Client: What is the target?

Consultant: It is a bacterial DUF3565 domain-containing protein, possibly just one domain of it. The site comprises Met1, His50 and Leu51 in loops, Trp49 on a strand, and the helical residues Ala54, Gln55, Gln58, Lys59, Arg62 and Glu63.

Client: The target sequence is: MPEYCVNKNLDSQGKNHEVHRLDQHRRKDGTFGYCRWLPKKENQVELGWHLGCAQAVQKSKREHFANSDGCFHCSEECHEG

My starting antibody Fv is: VH: DVQLQESGPSLVKPSQTLSLTCSVTGDSVTRNFFSWIRKFPGNRLEYMGFVSDVGSTYYNPSLKSRISITRDTSKNQYYLDLNSVTTEDTATYYCANLLGEYWGQGTLVTVSA VL: DIVLTQSPATLSVTPGNSVSLSCRASQSVFGDLHWYQQKSHESPRLLIKYASTRVSGIPSRFSGSGSGTDFTLSINSVETEDFGMYFCQQIFDMPWTFGGGTKLEIK

Co-folded model of the target and the binder:
Amino acid sequence: MPEYCVNKNLDSQGKNHEVHRLDQHRRKDGTFGYCRWLPKKENQVELGWHLGCAQAVQKSKREHFANSDGCFHCSEECHEG
Amino acid sequence: DVQLQESGPSLVKPSQTLSLTCSVTGDSVTRNFFSWIRKFPGNRLEYMGFVSDVGSTYYNPSLKSRISITRDTSKNQYYLDLNSVTTEDTATYYCANLLGEYWGQGTLVTVSA
Amino acid sequence: DIVLTQSPATLSVTPGNSVSLSCRASQSVFGDLHWYQQKSHESPRLLIKYASTRVSGIPSRFSGSGSGTDFTLSINSVETEDFGMYFCQQIFDMPWTFGGGTKLEIK
Repeated sequence: MPEYCVNKNLDSQGKNHEVHRLDQHRRKDGTFGYCRWLPKKENQVELGWHLGCAQAVQKSKREHFANSDGCFHCSEECHEG
Repeated sequence: DVQLQESGPSLVKPSQTLSLTCSVTGDSVTRNFFSWIRKFPGNRLEYMGFVSDVGSTYYNPSLKSRISITRDTSKNQYYLDLNSVTTEDTATYYCANLLGEYWGQGTLVTVSA
Repeated sequence: DIVLTQSPATLSVTPGNSVSLSCRASQSVFGDLHWYQQKSHESPRLLIKYASTRVSGIPSRFSGSGSGTDFTLSINSVETEDFGMYFCQQIFDMPWTFGGGTKLEIK
């Protein structure tokens, strides 16, 4: 159960605000650590503790950015592109 | 076989700190999240907060500066400290795992002068 | 905070009859709702997780349904051991909150 944030800035395609988990975890490449695509702290909007990225994305869409999307790397099951 | 058991005083005076212990057997405070929950007279339940498997904490904003949840990994215990109590903190206090699959028996704490 | 409103506050039933308990959320919690039973002098017992999944060891007469804002706990053919308090809890957003409870009592 991680904390989550959403990036205040749009992704590289200018399309979505990405939701990231804030805990250390096992990455897709097998290494352990934080998501490598986390925004700088000043660009993070806190979403709080959630059981998974689905809850975090829905909170972000309701409260911050309708075009919220899961980060492909740390929240892939919630990534729609 | 997971078991949780609360322990601590049953009577606390106003302005003091309420301190409780949860002893965990059959599970580990380093593998799972563990919570404190209280039930007021009149059957109102309040989720107080948790300690994570790595020692991070969440506190209900309603309790923000008054609550502290800590753990002792060598004893496999976690603790509740609630500062500056009033009679409104009279409740049955429960320890539980994060998703409520296992609960302690509960301990009634009365705050009275 | 997400408010859960349970109704009715008290439900009187003759053993053998079936009942439905309502839980309504002030905003969508999707499927992130648990149901608990609490009998006198006992701790809460998890019955239904994630709106509809019965916990192992819970009798099949208990079932949960609903999503979003409207949820129902159904008890088919109530037995005498079923009397007590029933609470819903949302686990969608912090702080997690409980409903005010429904007391199930013998008619």

Consultant: H: and L: mark the antibody's heavy and light chains, each numbered sequentially, and unprefixed residues belong to the target. All structures and binding changes here are computer predictions, not laboratory measurements. Each round is compared with the parent sequence, the best design up to that point.

Client: What happens with H:Phe50Gln and L:Ser28Tyr together?

Consultant: H:Phe50, in CDR-H2, packs against Met1 and Trp49, while L:Ser28, in CDR-L1, grazes Arg62. The pair is predicted to be very damaging. No reliable binding arrangement emerges. Losing a nonpolar ring is a plausible cause, but the two mutations cannot be separated.

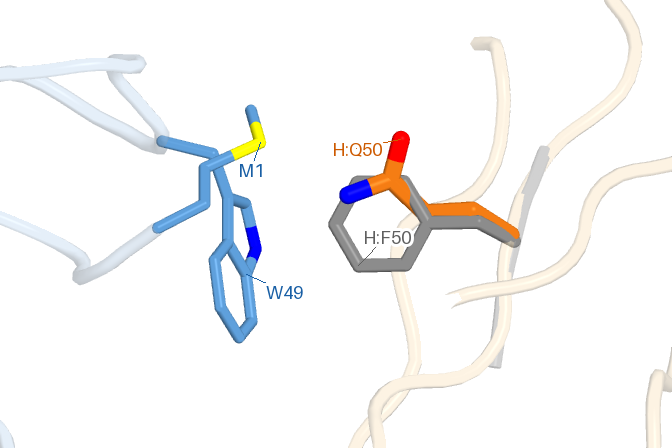
H:Phe50Gln near Met1 and Trp49, overlaid on the parent pose, with the old side chain gray, the new one orange and target residues blue. Throughout, dashed lines are the polar contacts of just the one model drawn; the discussion ignores those that don't recur across predictions.

Client: And L:Met94Asp?

Consultant: This CDR-L3 methionine lightly touches Met1 and Trp49. The result is a large predicted loss, with no trustworthy pose. A carboxylate is probably costly to strip of water beside those nonpolar side chains.

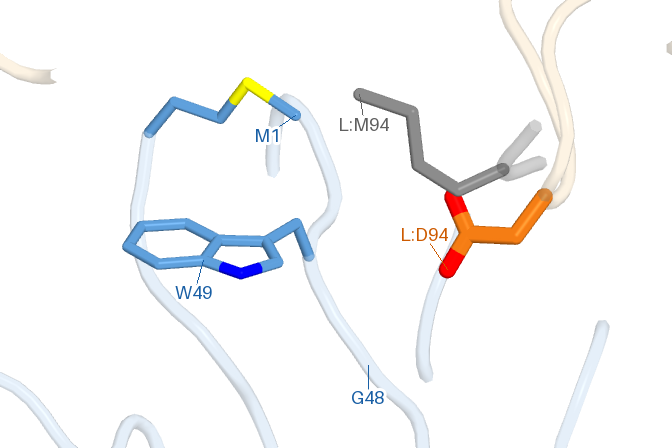
L:Met94Asp overlaid on the parent pose, with Met1, Gly48 and Trp49.

Client: What about L:Gln27Val?

Consultant: L:Gln27, in CDR-L1, hydrogen-bonds to Arg62 and rests against it. The mutation is predicted to strengthen binding and enters the parent sequence. Valine gives up the hydrogen bond but keeps the packing. Perhaps that bond adds little, since water competes for such partners.

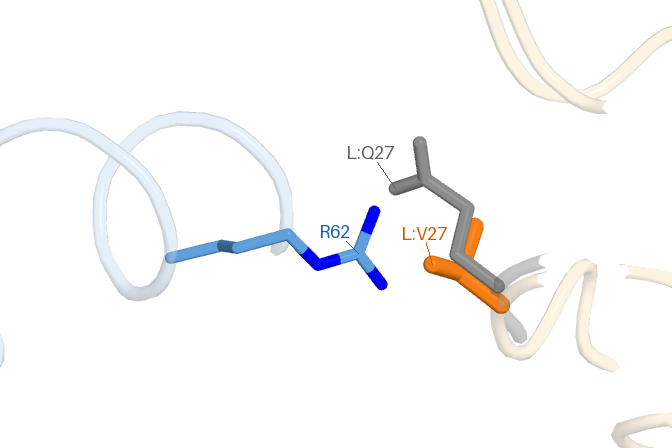
L:Gln27Val beside Arg62.

Client: How does H:Phe50Trp fare?

Consultant: It enlarges the ring lying against Met1 and Trp49. Predicted binding is far weaker, and the antibody has no dependable placement. Aromatic character alone seems insufficient, so the ring's dimensions may matter.

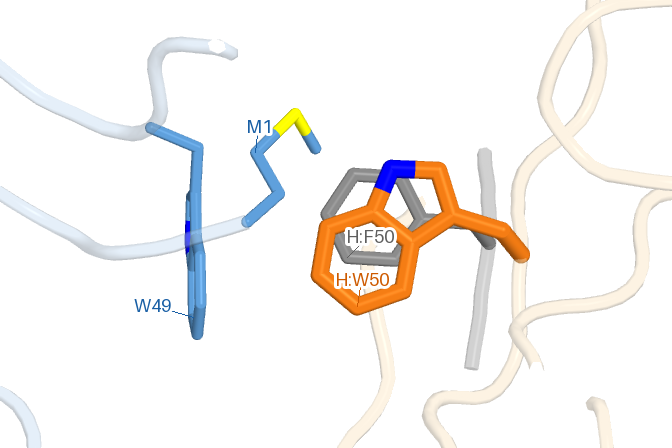
H:Phe50Trp with Met1 and Trp49.

Client: And L:Ile91Met?

Consultant: L:Ile91, in CDR-L3, sits against Leu51. Methionine is predicted to be very harmful, leaving the pose uncertain. Both residues are hydrophobic, so the longer, unbranched shape may be the difficulty.

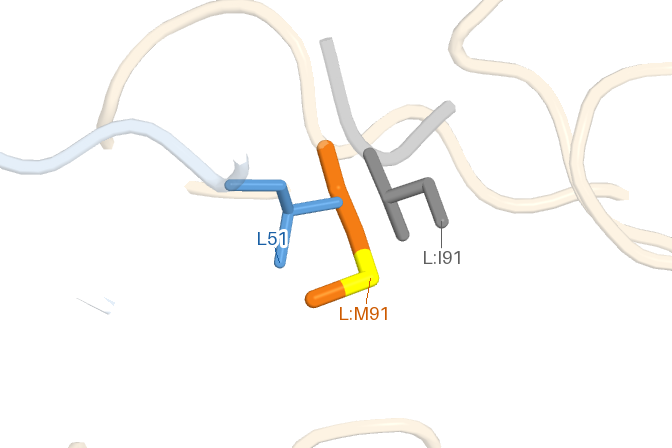
L:Ile91Met near Leu51.

Client: What does H:Phe33Arg do?

Consultant: H:Phe33, in CDR-H1, also packs against Met1 and Trp49. This is a large predicted loss. Arginine only brushes Met1 and loses Trp49, although L:Met94 now leans on Met1. A flexible, charged side chain is probably a poor substitute for a flat hydrophobic face.

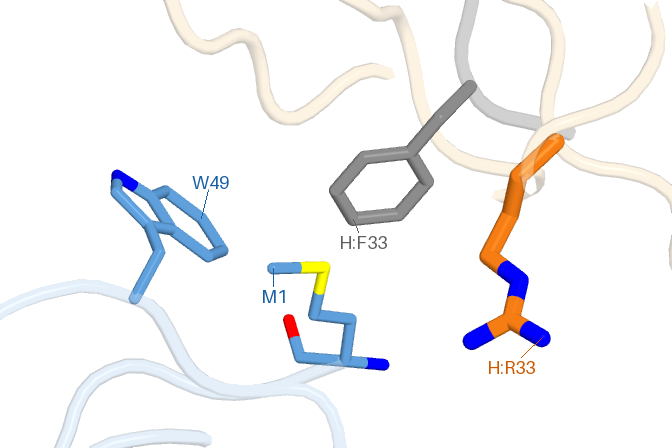
H:Phe33Arg with Met1 and Trp49.

Client: Suppose H:Phe50Leu is combined with L:Val27Gln?

Consultant: The phenylalanine contacts Met1 and Trp49, and the valine contacts Arg62. Together the mutations are predicted to weaken binding greatly, and no convincing pose results. Restoring glutamine undoes an earlier predicted gain, so leucine cannot take all the blame, though it may fit less well than the ring.

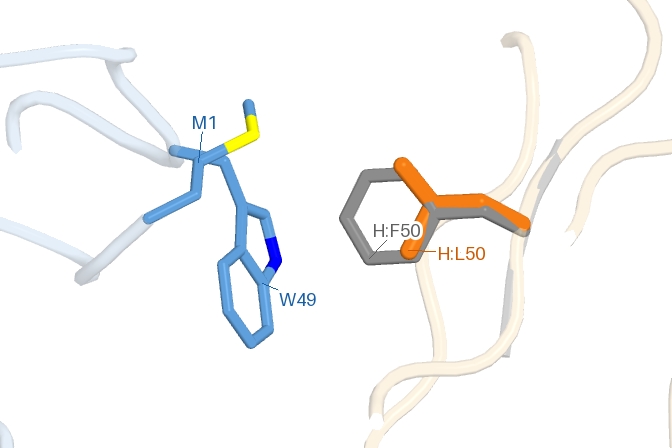
H:Phe50Leu overlaid on the parent pose, with Met1 and Trp49.

Client: What about L:Phe30Leu?

Consultant: This CDR-L1 ring lies against Gln58. Leucine is predicted to be advantageous and is carried forward. It keeps Gln58 and reaches Ala54, while L:Asp93 gains contact with His50. The smaller side chain may settle more snugly against the helix.

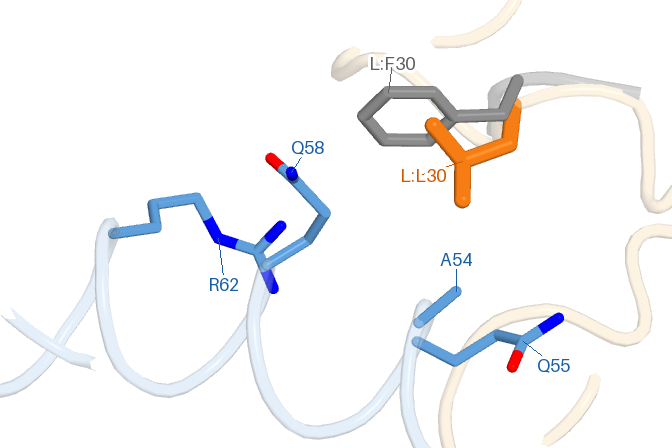
L:Phe30Leu with Ala54, Gln55, Gln58 and Arg62.

Client: And L:Leu30Pro?

Consultant: That replaces the leucine resting on Ala54 and Gln58. Predicted binding is weaker, so leucine stays. Proline only skims Gln58, and His50 loses both its hydrogen bond with the L:Phe92 backbone and its contact with L:Asp93. Proline's short reach and constrained backbone probably disturb the neighboring loop's fit too.

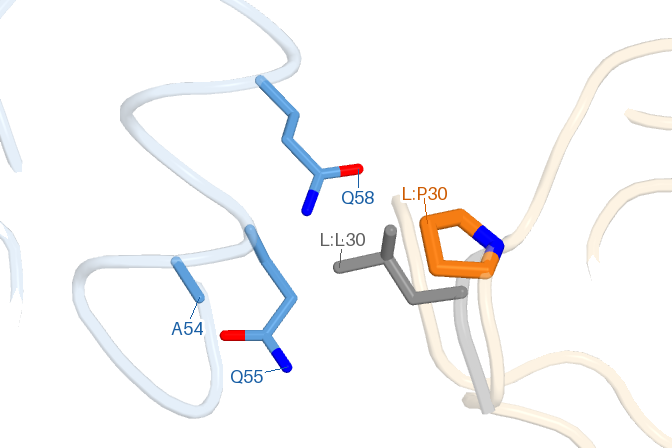
L:Leu30Pro with Ala54, Gln55 and Gln58.

Client: How about L:Phe92His?

Consultant: L:Phe92, in CDR-L3, packs against Gln55 and Gln58 and makes that backbone hydrogen bond to His50. Histidine is predicted to be severely damaging. It finds no lasting contact, the pose shifts, L:Leu30 leaves Ala54 and L:Asp93 leaves His50. The larger, less polar phenyl ring may be what holds the backbone in bonding position.

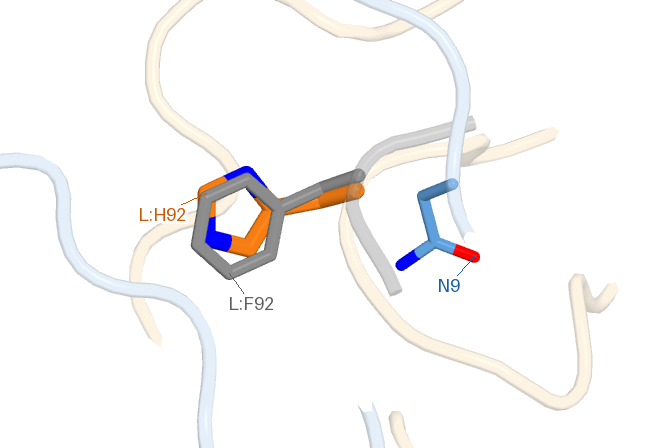
L:Phe92His with Asn9, the parent antibody overlaid on the new pose.

Client: What comes of H:Thr57Glu with L:Ile91Trp?

Consultant: H:Thr57, in CDR-H2, grazes Trp49, and L:Ile91 packs against Leu51. The combination is a large predicted loss. Glutamate still grazes Trp49, the new tryptophan hardly meets Leu51, and L:Trp96 loses its hold on Leu51. Crowding in CDR-L3 could explain this, but the added charge may contribute.

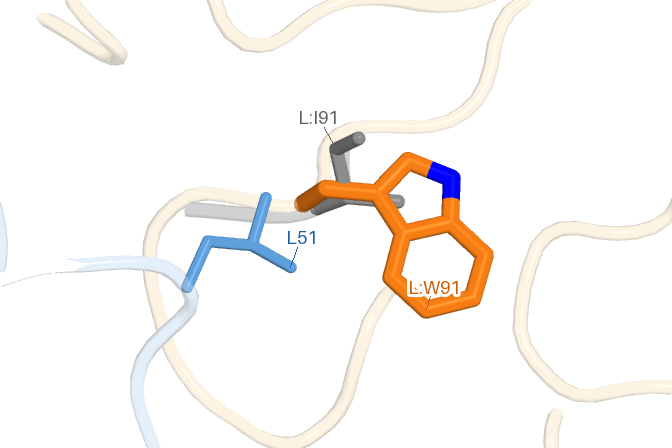
L:Ile91Trp near Leu51.

Client: And L:Asp32Arg?

Consultant: L:Asp32, in CDR-L1, packs against Gln55 and hydrogen-bonds to it. Reversing the charge is predicted to weaken binding sharply. Arginine keeps the packing but not the bond, suggesting that a short hydrogen-bond acceptor suits this spot.

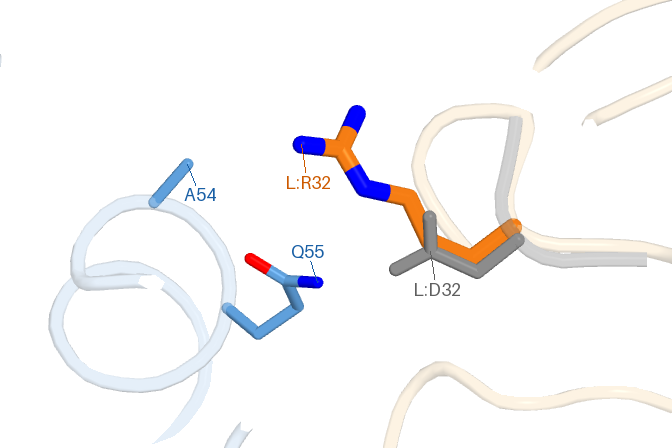
L:Asp32Arg with Ala54 and Gln55.

Client: What about L:Gly31Ser with L:Ile91Leu?

Consultant: L:Gly31, in CDR-L1, has no consistent target contact, while L:Ile91 meets Leu51. The pair is predicted to be helpful, and both join the parent sequence. Serine also stays clear of the target, leucine touches Leu51 only lightly, and L:Leu30 adds contact with Gln55. The loops may sit better, but the contacts do not show which mutation is responsible.

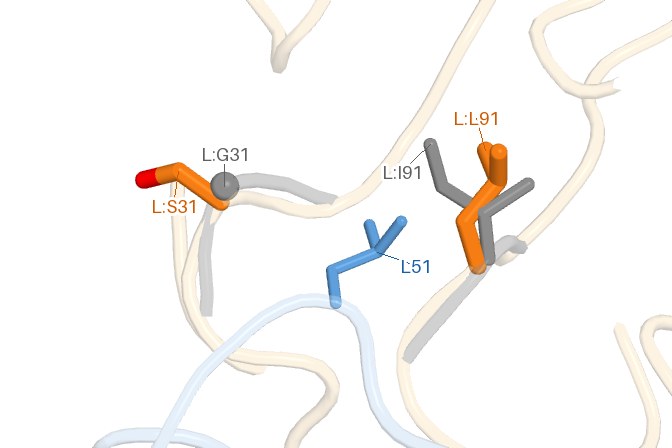
L:Ile91Leu and L:Gly31Ser, with Leu51.

Client: How does L:Asp93Asn fare?

Consultant: L:Asp93, in CDR-L3, packs against His50 and Lys59 and forms a salt bridge with Lys59, though it lies near the like-charged Glu63. Neutralizing it is predicted to be very harmful. Asparagine merely brushes His50, Lys59 and Arg62, L:Leu30 loses Ala54 and Gln55, and the L:Phe92 bond to His50 disappears. The salt bridge apparently outweighs any repulsion and may anchor the surrounding contacts.

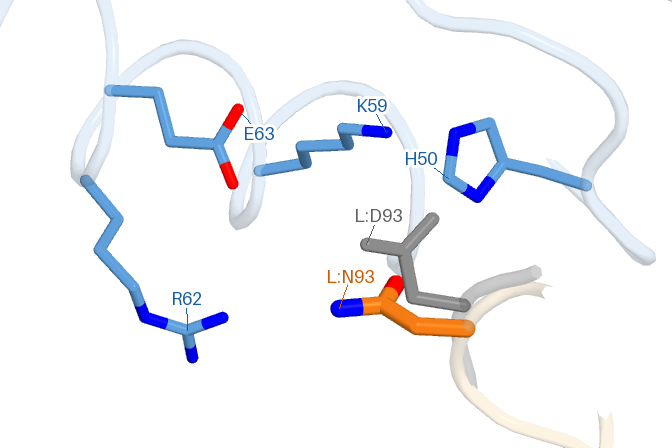
L:Asp93Asn with His50, Lys59, Arg62 and Glu63.

Client: And H:Phe50Gly?

Consultant: That removes the side chain touching Met1 and Trp49. Predicted binding is much weaker. Glycine makes no stable contact, and L:Leu30 loses Gln55. H:Leu98 and L:Leu91 now pack against Leu51, and L:Met94 against Met1, but these additions seemingly cannot replace the ring.

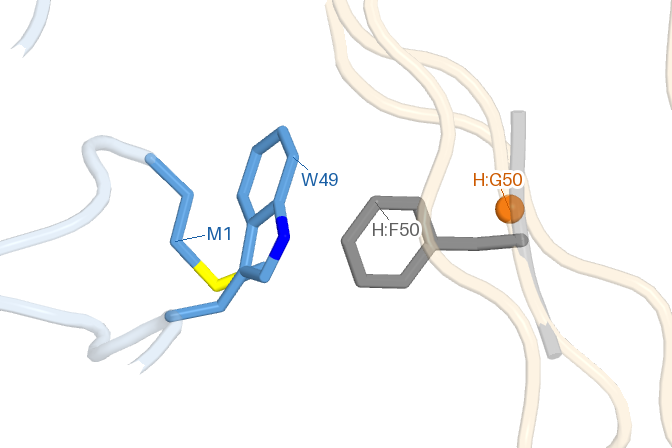
H:Phe50Gly with Met1 and Trp49.

Client: What does H:Ser56Lys do?

Consultant: This CDR-H2 serine rests against Trp49. Lysine is predicted to be tolerated, with essentially no change, so the parent sequence keeps serine. The Trp49 contact persists, probably with room for the charged tip to stay in water.

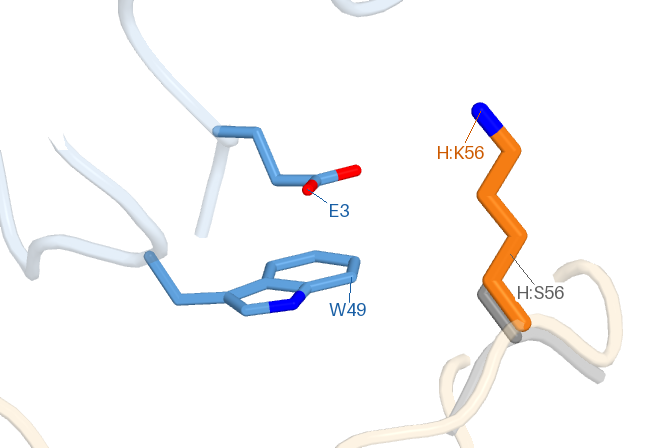
H:Ser56Lys with Glu3 and Trp49.

Client: And H:Leu99Ile?

Consultant: H:Leu99, in CDR-H3, starts out packed against Leu51 but only grazes it in the current parent sequence. The swap is predicted to be harmless but brings no gain and is not kept. Isoleucine touches just as lightly, so branching probably matters little here.

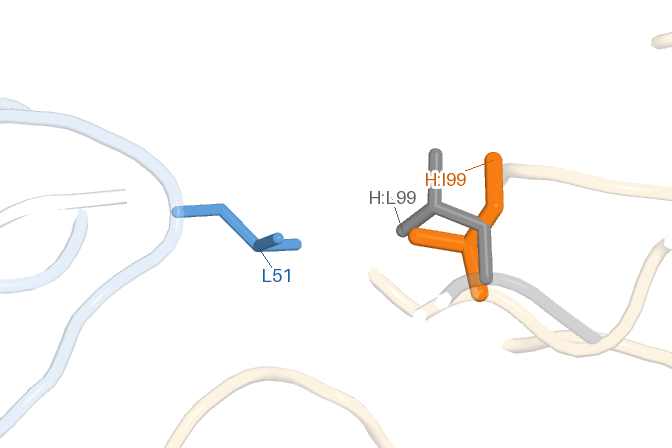
H:Leu99Ile near Leu51.

Client: What about H:Phe50Ile?

Consultant: Again the starting point is the ring against Met1 and Trp49. The outcome is a large predicted loss. Isoleucine keeps Trp49 but misses Met1. Taken with the other replacements, this suggests that phenylalanine has the particular size and shape to span both.

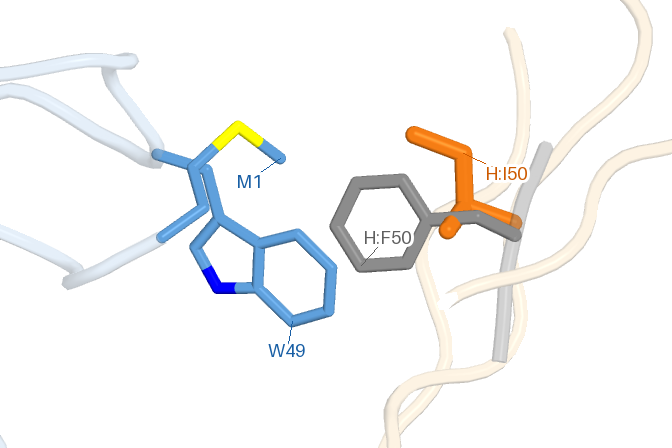
H:Phe50Ile with Met1 and Trp49.

Client: Which design comes out best?

Consultant: The one carrying L:Gln27Val, L:Phe30Leu, L:Gly31Ser and L:Ile91Leu, with an unchanged heavy chain. Its predicted binding is far stronger than the starting design's, and its interface is modelled with confidence.

Its sequence is: VH: DVQLQESGPSLVKPSQTLSLTCSVTGDSVTRNFFSWIRKFPGNRLEYMGFVSDVGSTYYNPSLKSRISITRDTSKNQYYLDLNSVTTEDTATYYCANLLGEYWGQGTLVTVSA VL: DIVLTQSPATLSVTPGNSVSLSCRASVSVLSDLHWYQQKSHESPRLLIKYASTRVSGIPSRFSGSGSGTDFTLSINSVETEDFGMYFCQQLFDMPWTFGGGTKLEIK

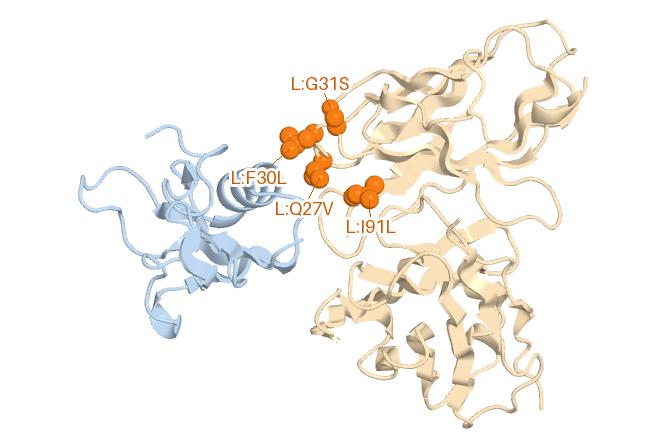
The final complex, with the target pale blue, the antibody pale orange and side chains that differ from the start as orange spheres.

Client: So what does this target want from a binder?

Consultant: Around Met1 and Trp49, the predictions favor phenylalanine at H:33 and H:50 and methionine at L:94. H:Tyr58, H:Leu98 and L:Trp96 also pack on this hydrophobic patch, with L:Trp96 reaching Leu51, though none of them is varied here.

Along the helix, they favor compact nonpolar side chains at L:27 and L:30, phenylalanine at L:92, and aspartates at L:32 for Gln55 and L:93 for Lys59. Near Leu51, a branched aliphatic residue suits L:91, with leucine favored in the company of L:Ser31. H:56 and H:99 each accept the one substitution tried.

The predictions argue against replacing H:Phe50, putting charge at H:33 or L:94, and removing the negative charge at L:32 or L:93. They also disfavor proline at L:30, histidine at L:92, and methionine or probably tryptophan at L:91.